A nanobody against a DUF3168 protein from Alistipes indistinctus

The surface this nanobody covers lies where a helix runs beside an extended stretch of strand and loop in a DUF3168 domain-containing protein from Alistipes indistinctus. It offers hydrophobic side chains, several charged groups and an exposed length of backbone.

The target sequence is: MLRETLTATIEKAAITEGYAFHTGFAYRINNGIAKFPAAWLLPVRIIAVEGRRDGYLTYQMTLYLMHLDKKPRPESRERQWAELEIAALRILDNIYAGRQIFDIAKIGCTPAENSLTNYGETALKIECEVRMRFCPADSPLED

The starting nanobody (VHH) is: EVQLVESGGGVVQPGGSLRLSCVASRITYIIFFMAWYRQTPGNQRDWLATISYIGRTYYADSVKGRFTVSRDNAKNTVYLQMNSLRPEDTALYYCRDNSRDYWGQGTLVTVSS

Predicted structure:
């Protein structure tokens, strides 16, 4: 349930900012993108389990944001990374507002050094840790 | 290494107000999320409020309507305005850079007659 809540929160956050949302392992990216601008979520994974009275799960999130420039020029890639960084900040803010989200930490936003596809995209990698609260008092998820 | 310094703590009467500040120095990056927590002896740190770099704010239910978080990105400073203070608000108050998981040293707030 928390995994599905997190994935749905990330999907909604990306769609709100105009990104077509996708998920799957990295090897599927080249053939799996429906349209640009695109967001691609790698499978999230649990990296910590905590709690004595209230439980917390910490997920590692990796999300790629991608633009495709129809007429690439040297200075257009810097502009695209700047636009992707703004979108990343807004997407992270939208995720933080999500239900069951307690915290987002260790945020990195880095230009992708290697092509993810054969399309010639400009990509930004978002990496962070998302701490999810699960508490019986707040548990409509148990239903 | 970023350094976070809280200030503005002190002793106030119930119903009073206090404004805390958190100044970030030695910054080489944008601090996207800044948060306020508090802690009483023998207890975990309680989350109170968060503000994003773009100014969106989030509050714990226990302080919603009484506390207001704000930030001045040009000064790398985050504020916590605390109104209608109660004795149970007595605690050590911390600011935190959620993006890098850095904490300040804390500032003490005591609410008593």
């Amino acid at each position: 349930m928390l995994r599905e809540t997190l994935t749905a929160t990330i999907e909604k956050a990306a769609i709100t900012e105009g990104y077509a949302f996708h998920t799957g392992f990295a090897y599927r990216i080249n053939n799996g993108i429906a349209k640009f601008p695109a967001a691609w979520l790698l499978p999230v994974r649990i990296i910590a389990v905590e709690g004595r009275r209230d439980g917390y799960l910490t997920y590692q999130m990796t999300l790629y944001l991608m633009h495709l420039d129809k007429k690439p020029r040297p200075e257009s890639r810097e502009r695209q990374w700047a636009e992707l960084e703004i979108a990343a900040l807004r997407i992270l803010d939208n995720i933080y507002a999500g239900r069951q989200i307690f915290d987002i930490a260790k945020i990195g936003c880095t230009p992708a050094e290697n092509s993810l596809t054969n399309y010639g995209e400009t990509a930004l990698k978002i990496e962070c840790e998302v701490r999810m609260r699960f508490c019986p008092a707040d548990s409509p998820l148990e239903d | 290494e970023v350094q976070l310094v809280e200030s503005g703590g002190g002793v106030v009467q119930p119903g009073g107000s206090l404004r805390l500040s958190c100044v970030a120095s030695r910054i080489t990056y944008i601090i996207f999320f800044m948060a306020w927590y508090r802690q009483t002896p023998g207890n975990q740190r309680d989350w109170l409020a968060t503000i994003s770099y773009i100014g969106r704010t989030y509050y714990a239910d226990s302080v919603k309507g009484r506390f207001t978080v704000s930030r001045d990105n040009a000064k790398n400073t985050v504020y916590l305005q605390m109104n209608s203070l109660r004795p149970e608000d007595t605690a050590l108050y911390y600011c935190r850079d959620n993006s890098r998981d850095y904490w300040g040293q804390g500032t003490l707030v005591t609410v008593s007659s």

Numbering is sequential along each chain and follows no antibody scheme. At the start, the binder's CDR2 lies along the target helix from L89 to A97, CDR3 meets the target stretch from D103 to I107, and CDR1 reaches both. Each design is made from the best so far, the incumbent, and compared with it. All structures and outcomes are computed, and none has been confirmed by experiment.

Grafting R56K onto the starting design is predicted to leave its grip on the target about the same, so the incumbent stays. In CDR2, R56 lies against target D93 and hydrogen bonds to target N94. Lysine keeps the positive charge and much of the reach, which may suffice, but the variant's placement is too uncertain to tell.

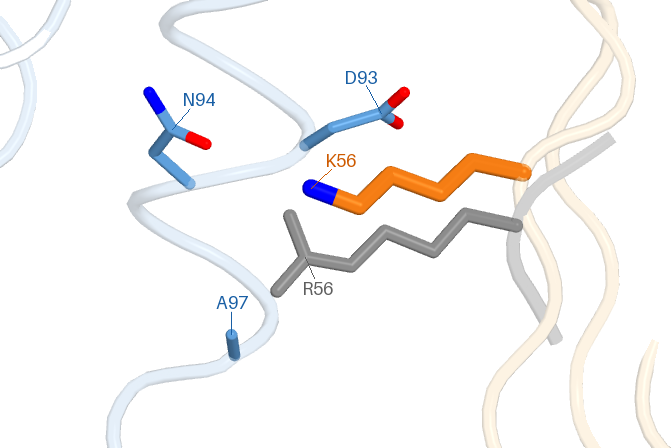
R56K beside target D93, N94 and A97, with the old side chain in gray, the new one in orange and target residues in blue. Dashes in these pictures mark polar contacts in a single prediction; some don't hold up in repeat predictions, and the text doesn't count them.

Once F33G is made, the binder is expected to hold the target more loosely than the incumbent does. F33, in CDR1, rests among target L92, Y96, I104 and I107, bridging the helix and the neighboring stretch. The variant has no reliable modelled position, but glycine would presumably leave this hydrophobic patch uncovered. Phenylalanine stays.

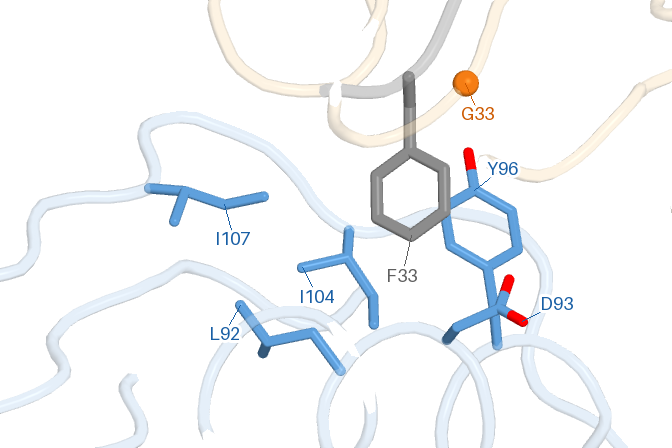
F33G among target L92, D93, Y96, I104 and I107.

With T50E, binding is expected to decrease relative to the incumbent. T50, in CDR2, both touches and hydrogen bonds to target Y96. The new geometry is uncertain, though a longer, charged side chain is plausibly hard to bury against that ring. Threonine is retained.

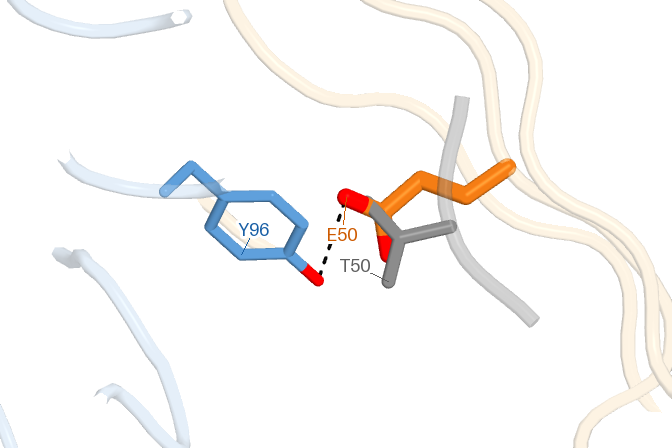
T50E next to target Y96.

Think of R100D as a neutral substitution for predicted binding. In CDR3, R100 only grazes target K106 and I107, and aspartate grazes K106 alone. Binder I54 gains contact with target L89, while binder S99 loses its packing and backbone hydrogen bond with target I107. Tolerance of a charge reversal suggests a peripheral side chain, and the substitution is not kept.

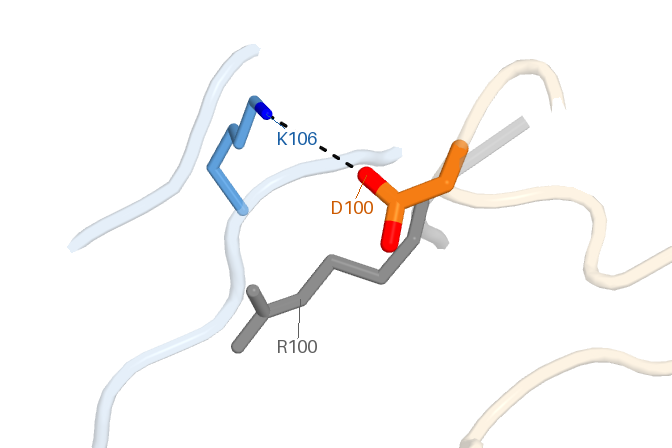
R100D near target K106, with the old binder laid onto the new pose.

Grafting Y58I onto the incumbent loosens its predicted grip. This CDR2 tyrosine lies against target Y96 and A97 and hydrogen bonds to both the backbone and side chain of target D93. The variant cannot be placed with confidence, but isoleucine lacks both the flat ring and the hydroxyl, and either loss could matter. The incumbent stands.

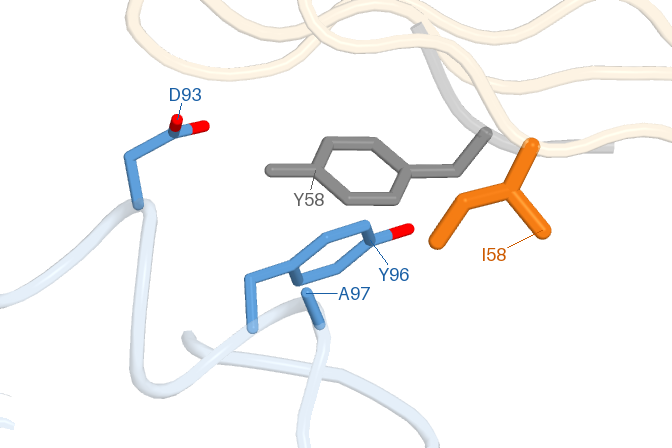
Y58I beside target D93, Y96 and A97.

Once S99T is made, the binder is predicted to grip far more tightly, and this design becomes the incumbent. The CDR3 threonine does what serine does, pairing its backbone with those of target K106 and I107 and resting against I107. The new contacts appear nearby: binder N98 gains hydrogen bonds to the backbones of target I104 and K106, and binder D101 settles against K106. Threonine branches at its beta carbon and favors an extended backbone, so it may hold the loop in a shape that pairs well with the target.

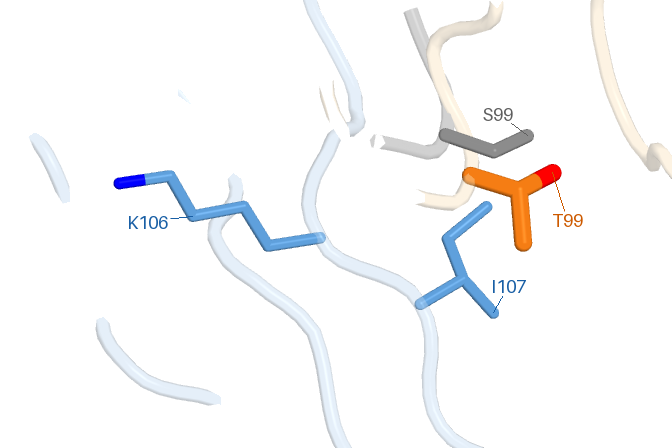
S99T alongside target K106 and I107.

With I54L, binding is expected to increase, and the substitution is carried forward. In CDR2, isoleucine touches target R90 and D93, whereas leucine touches L89 and R90. Moving the branch outward thus trades a charged neighbor for a hydrophobic one, a likely better match. The gain comes although binder F33 loses a contact with target D93 and binder Y58 loses its hydrogen bond to the D93 side chain.

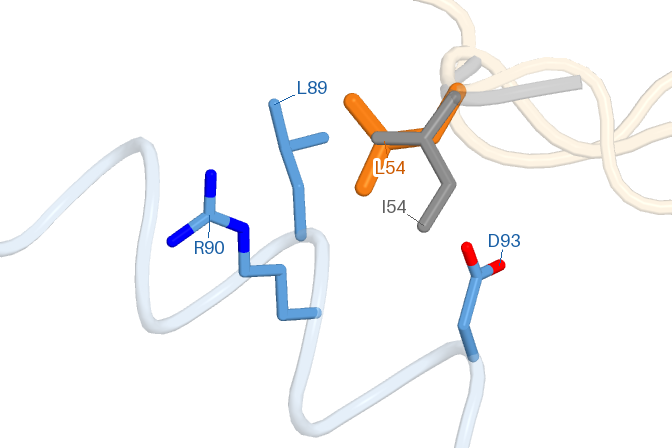
I54L beside target L89, R90 and D93.

Y53T is best regarded as neutral for predicted binding, and the incumbent keeps its tyrosine. Both the large ring and the small threonine contact target L89 from this CDR2 position, which suggests that the ring's extra bulk contributes little.

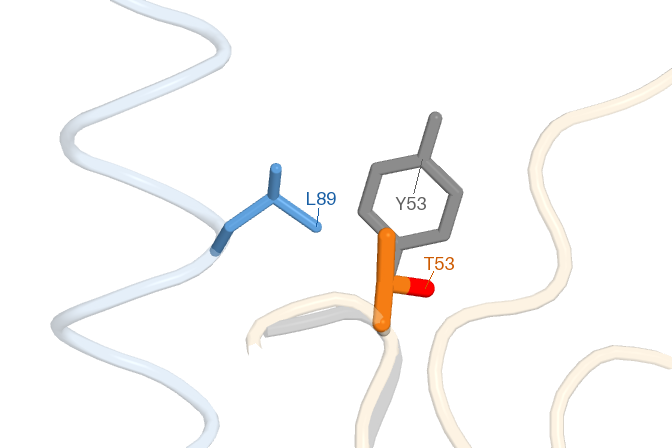
Y53T next to target L89.

Grafting T50F and R96K together onto the incumbent greatly loosens its modelled grip, and neither is kept. Phenylalanine cannot form the hydrogen bond from binder T50 to target Y96 and may crowd that ring. In CDR3, lysine may reproduce the salt bridge from binder R96 to target D103 less well. With no dependable structure and neither substitution tried alone, the loss cannot be apportioned.

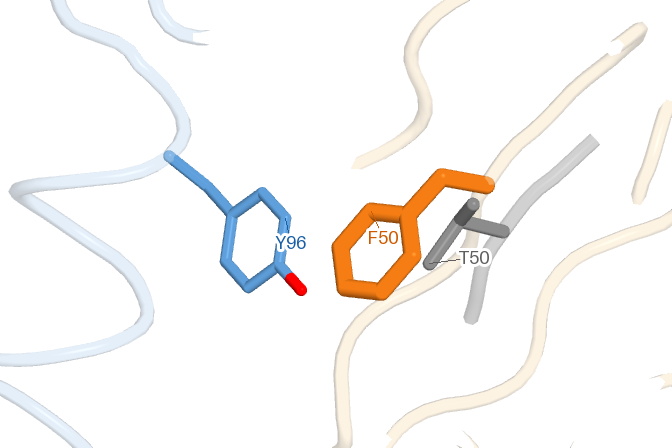
T50F next to target Y96.

Once Y58F is made, the binder is expected to hold more loosely, so the incumbent is unchanged. The ring still covers target Y96 and A97, but the hydrogen bond to the backbone of target D93 goes with the hydroxyl. That bond is the likeliest source of the difference in this setting.

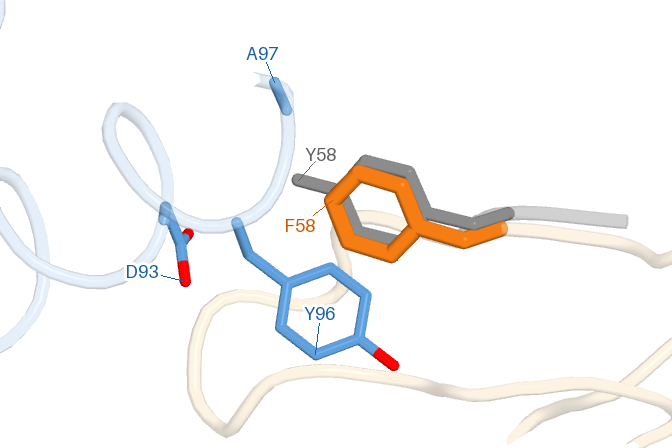
Y58F beside target D93, Y96 and A97.

For the N98Q variant, binding is expected to fall sharply. In the incumbent, this CDR3 asparagine hydrogen bonds to target D103 and pairs its backbone with target K106. Glutamine keeps the pairing but bonds to the backbone of target I104 in place of D103, and the binder shifts on the target. One extra methylene may be more than the site accommodates, and asparagine stays.

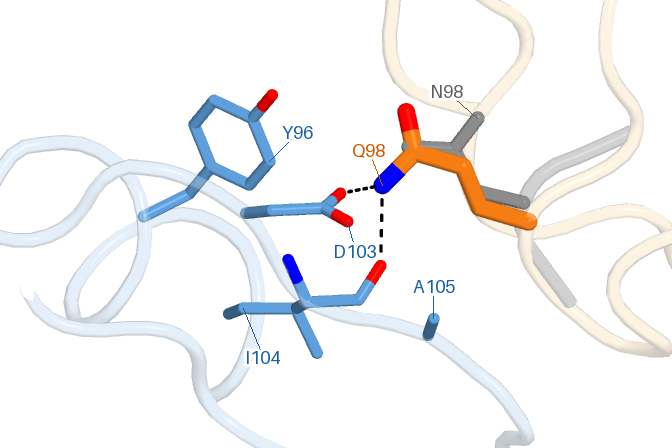
N98Q among target Y96, D103, I104 and A105.

Think of F32I with Y58F as a predicted upgrade to binding, and both enter the incumbent. In CDR1, isoleucine keeps phenylalanine's contacts with target L89, L92 and I107 and gives up C109. Binder F58 again covers target Y96 and A97 without the bond to D93. Elsewhere, binder framework residue W47 gains contact with target F102, and binder R96 comes near the like charge of target R131.

Because Y58F alone is unfavorable on the same incumbent, the comparison points to F32I as the source of the gain, at least alongside F58. A more compact side chain may let the hydrophobic surfaces seat more closely. How F32I would fare with tyrosine at 58 is untested.

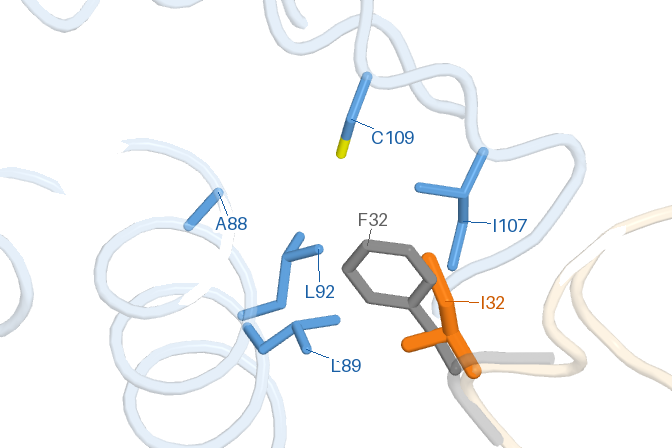
F32I among target A88, L89, L92, I107 and C109.

Grafting N98F and T99I onto the incumbent is predicted to weaken its grip severely, and both are set aside. Binder N98 here hydrogen bonds to the backbone of target I104, and the two binder residues between them pair with the backbone of target K106 and I107. Phenylalanine removes a polar amide and adds bulk, while isoleucine keeps threonine's branching but loses its hydroxyl. Either could disturb the pairing, and no trustworthy geometry is available to separate them.

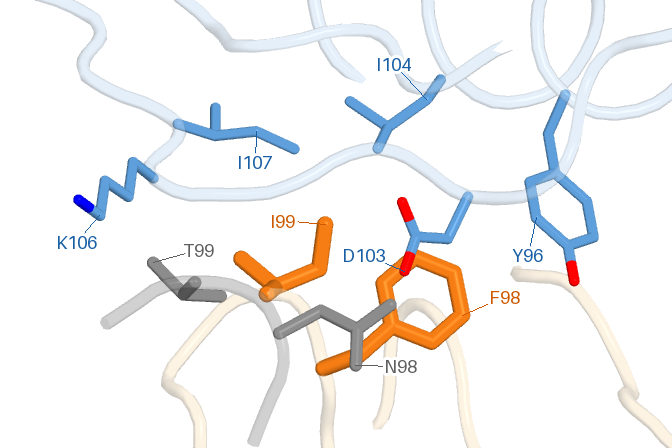
N98F and T99I near target Y96, D103, I104, K106 and I107.

Once N98R is made, the computed grip is looser than the incumbent's, and asparagine is retained. Arginine keeps the backbone pairing with target K106 and forms a salt bridge with target D103, but drops the bond to I104 and approaches the positive target R131. Binder R96 loses its own bridge to D103, and binder W47 leaves target F102. The new salt bridge appears merely to displace an existing one, at a cost to its surroundings.

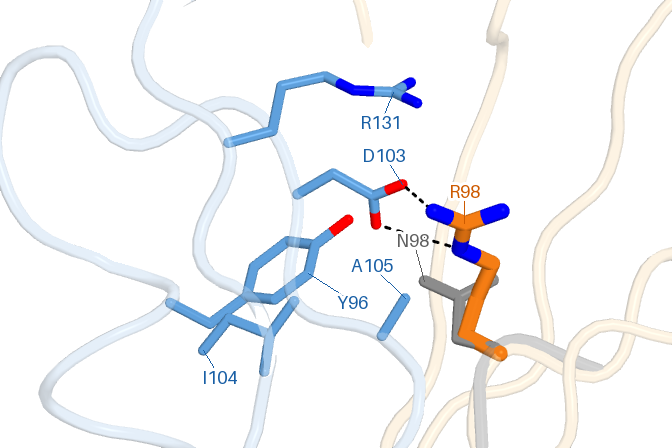
N98R among target Y96, D103, I104, A105 and R131.

With S52N, binding is expected to drop far below that of the incumbent. The small CDR2 serine hydrogen bonds to target D93. Asparagine can also donate a hydrogen bond, so size or geometry is the probable difficulty, although the variant's structure is too uncertain to show it. Serine stays.

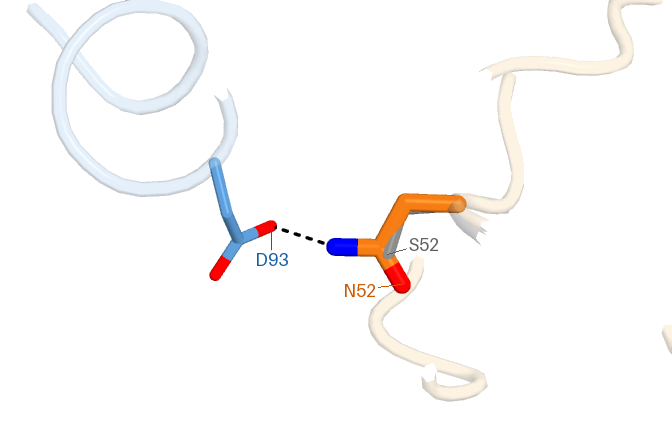
S52N next to target D93.

F58W counts as neutral for predicted binding and is not adopted. Tryptophan keeps the contacts with target Y96 and A97 and also reaches D93. Meanwhile binder W47 loses target F102, and binder N98 loses its bond to the backbone of target I104, so the gain and the losses may cancel.

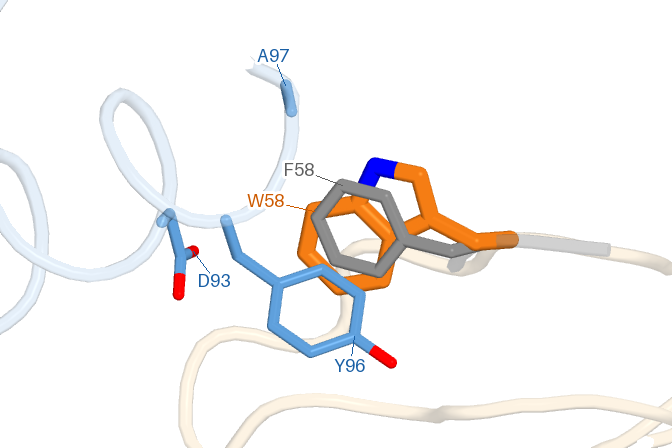
F58W beside target D93, Y96 and A97.

Grafting F58S onto the incumbent greatly loosens its predicted grip, and phenylalanine remains. Where the ring covers target Y96 and A97, serine only brushes Y96. Taken with the isoleucine and tryptophan designs, this suggests that the position depends on a broad aromatic face, for which a hydroxyl on a short side chain is no replacement.

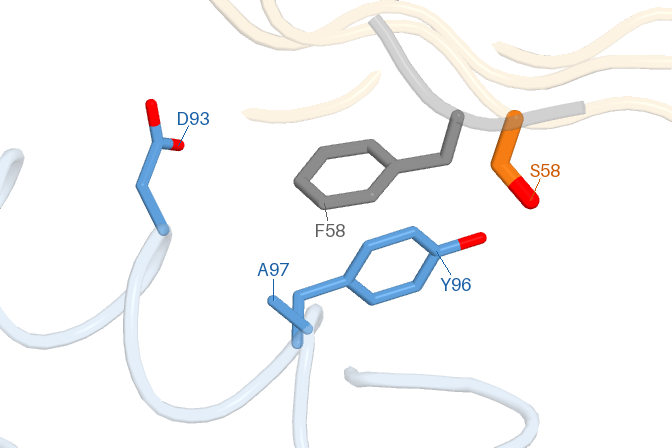
F58S beside target D93, Y96 and A97.

The best design overall carries F32I, I54L, Y58F and S99T. It is predicted to bind far better than the start, and its interface is modelled with confidence. Its sequence is: EVQLVESGGGVVQPGGSLRLSCVASRITYIIIFMAWYRQTPGNQRDWLATISYLGRTFYADSVKGRFTVSRDNAKNTVYLQMNSLRPEDTALYYCRDNTRDYWGQGTLVTVSS

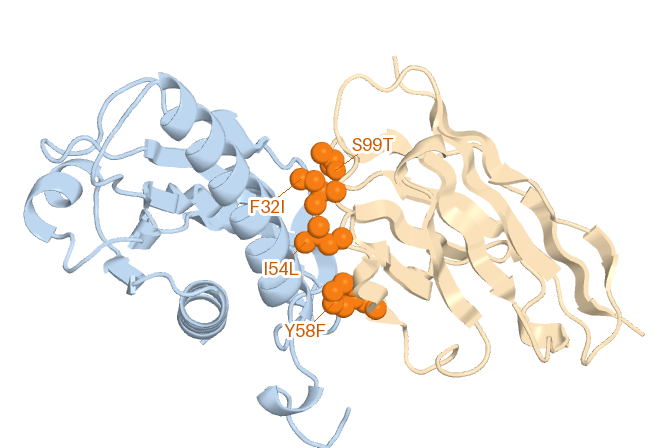
The final complex, with the target in pale blue, the binder in pale orange and the side chains that differ from the start as orange spheres.

The predictions favor a binder that covers the target's hydrophobic patch with well-fitted side chains: phenylalanine at 33 across target L92, Y96, I104 and I107, a compact isoleucine at 32, and leucine at 54 against target L89. Binder position 58 calls for an aromatic ring over target Y96 and A97. Tyrosine does better there than phenylalanine in the one direct comparison, and tryptophan matches phenylalanine.

Around the patch, the predictions favor short polar side chains: threonine at 50 for target Y96, serine at 52 for target D93, and asparagine at 98 with threonine at 99 along the target backbone from I104 to I107. Binder R96 supplies the salt bridge to target D103, though its separate worth is untested, and binder positions 53, 56 and 100 each tolerate the one alternative tried. The changes to avoid are removing the rings at 33 and 58, enlarging the residues at 50, 52 and 98, and adding a second positive charge that competes for target D103 beside R131.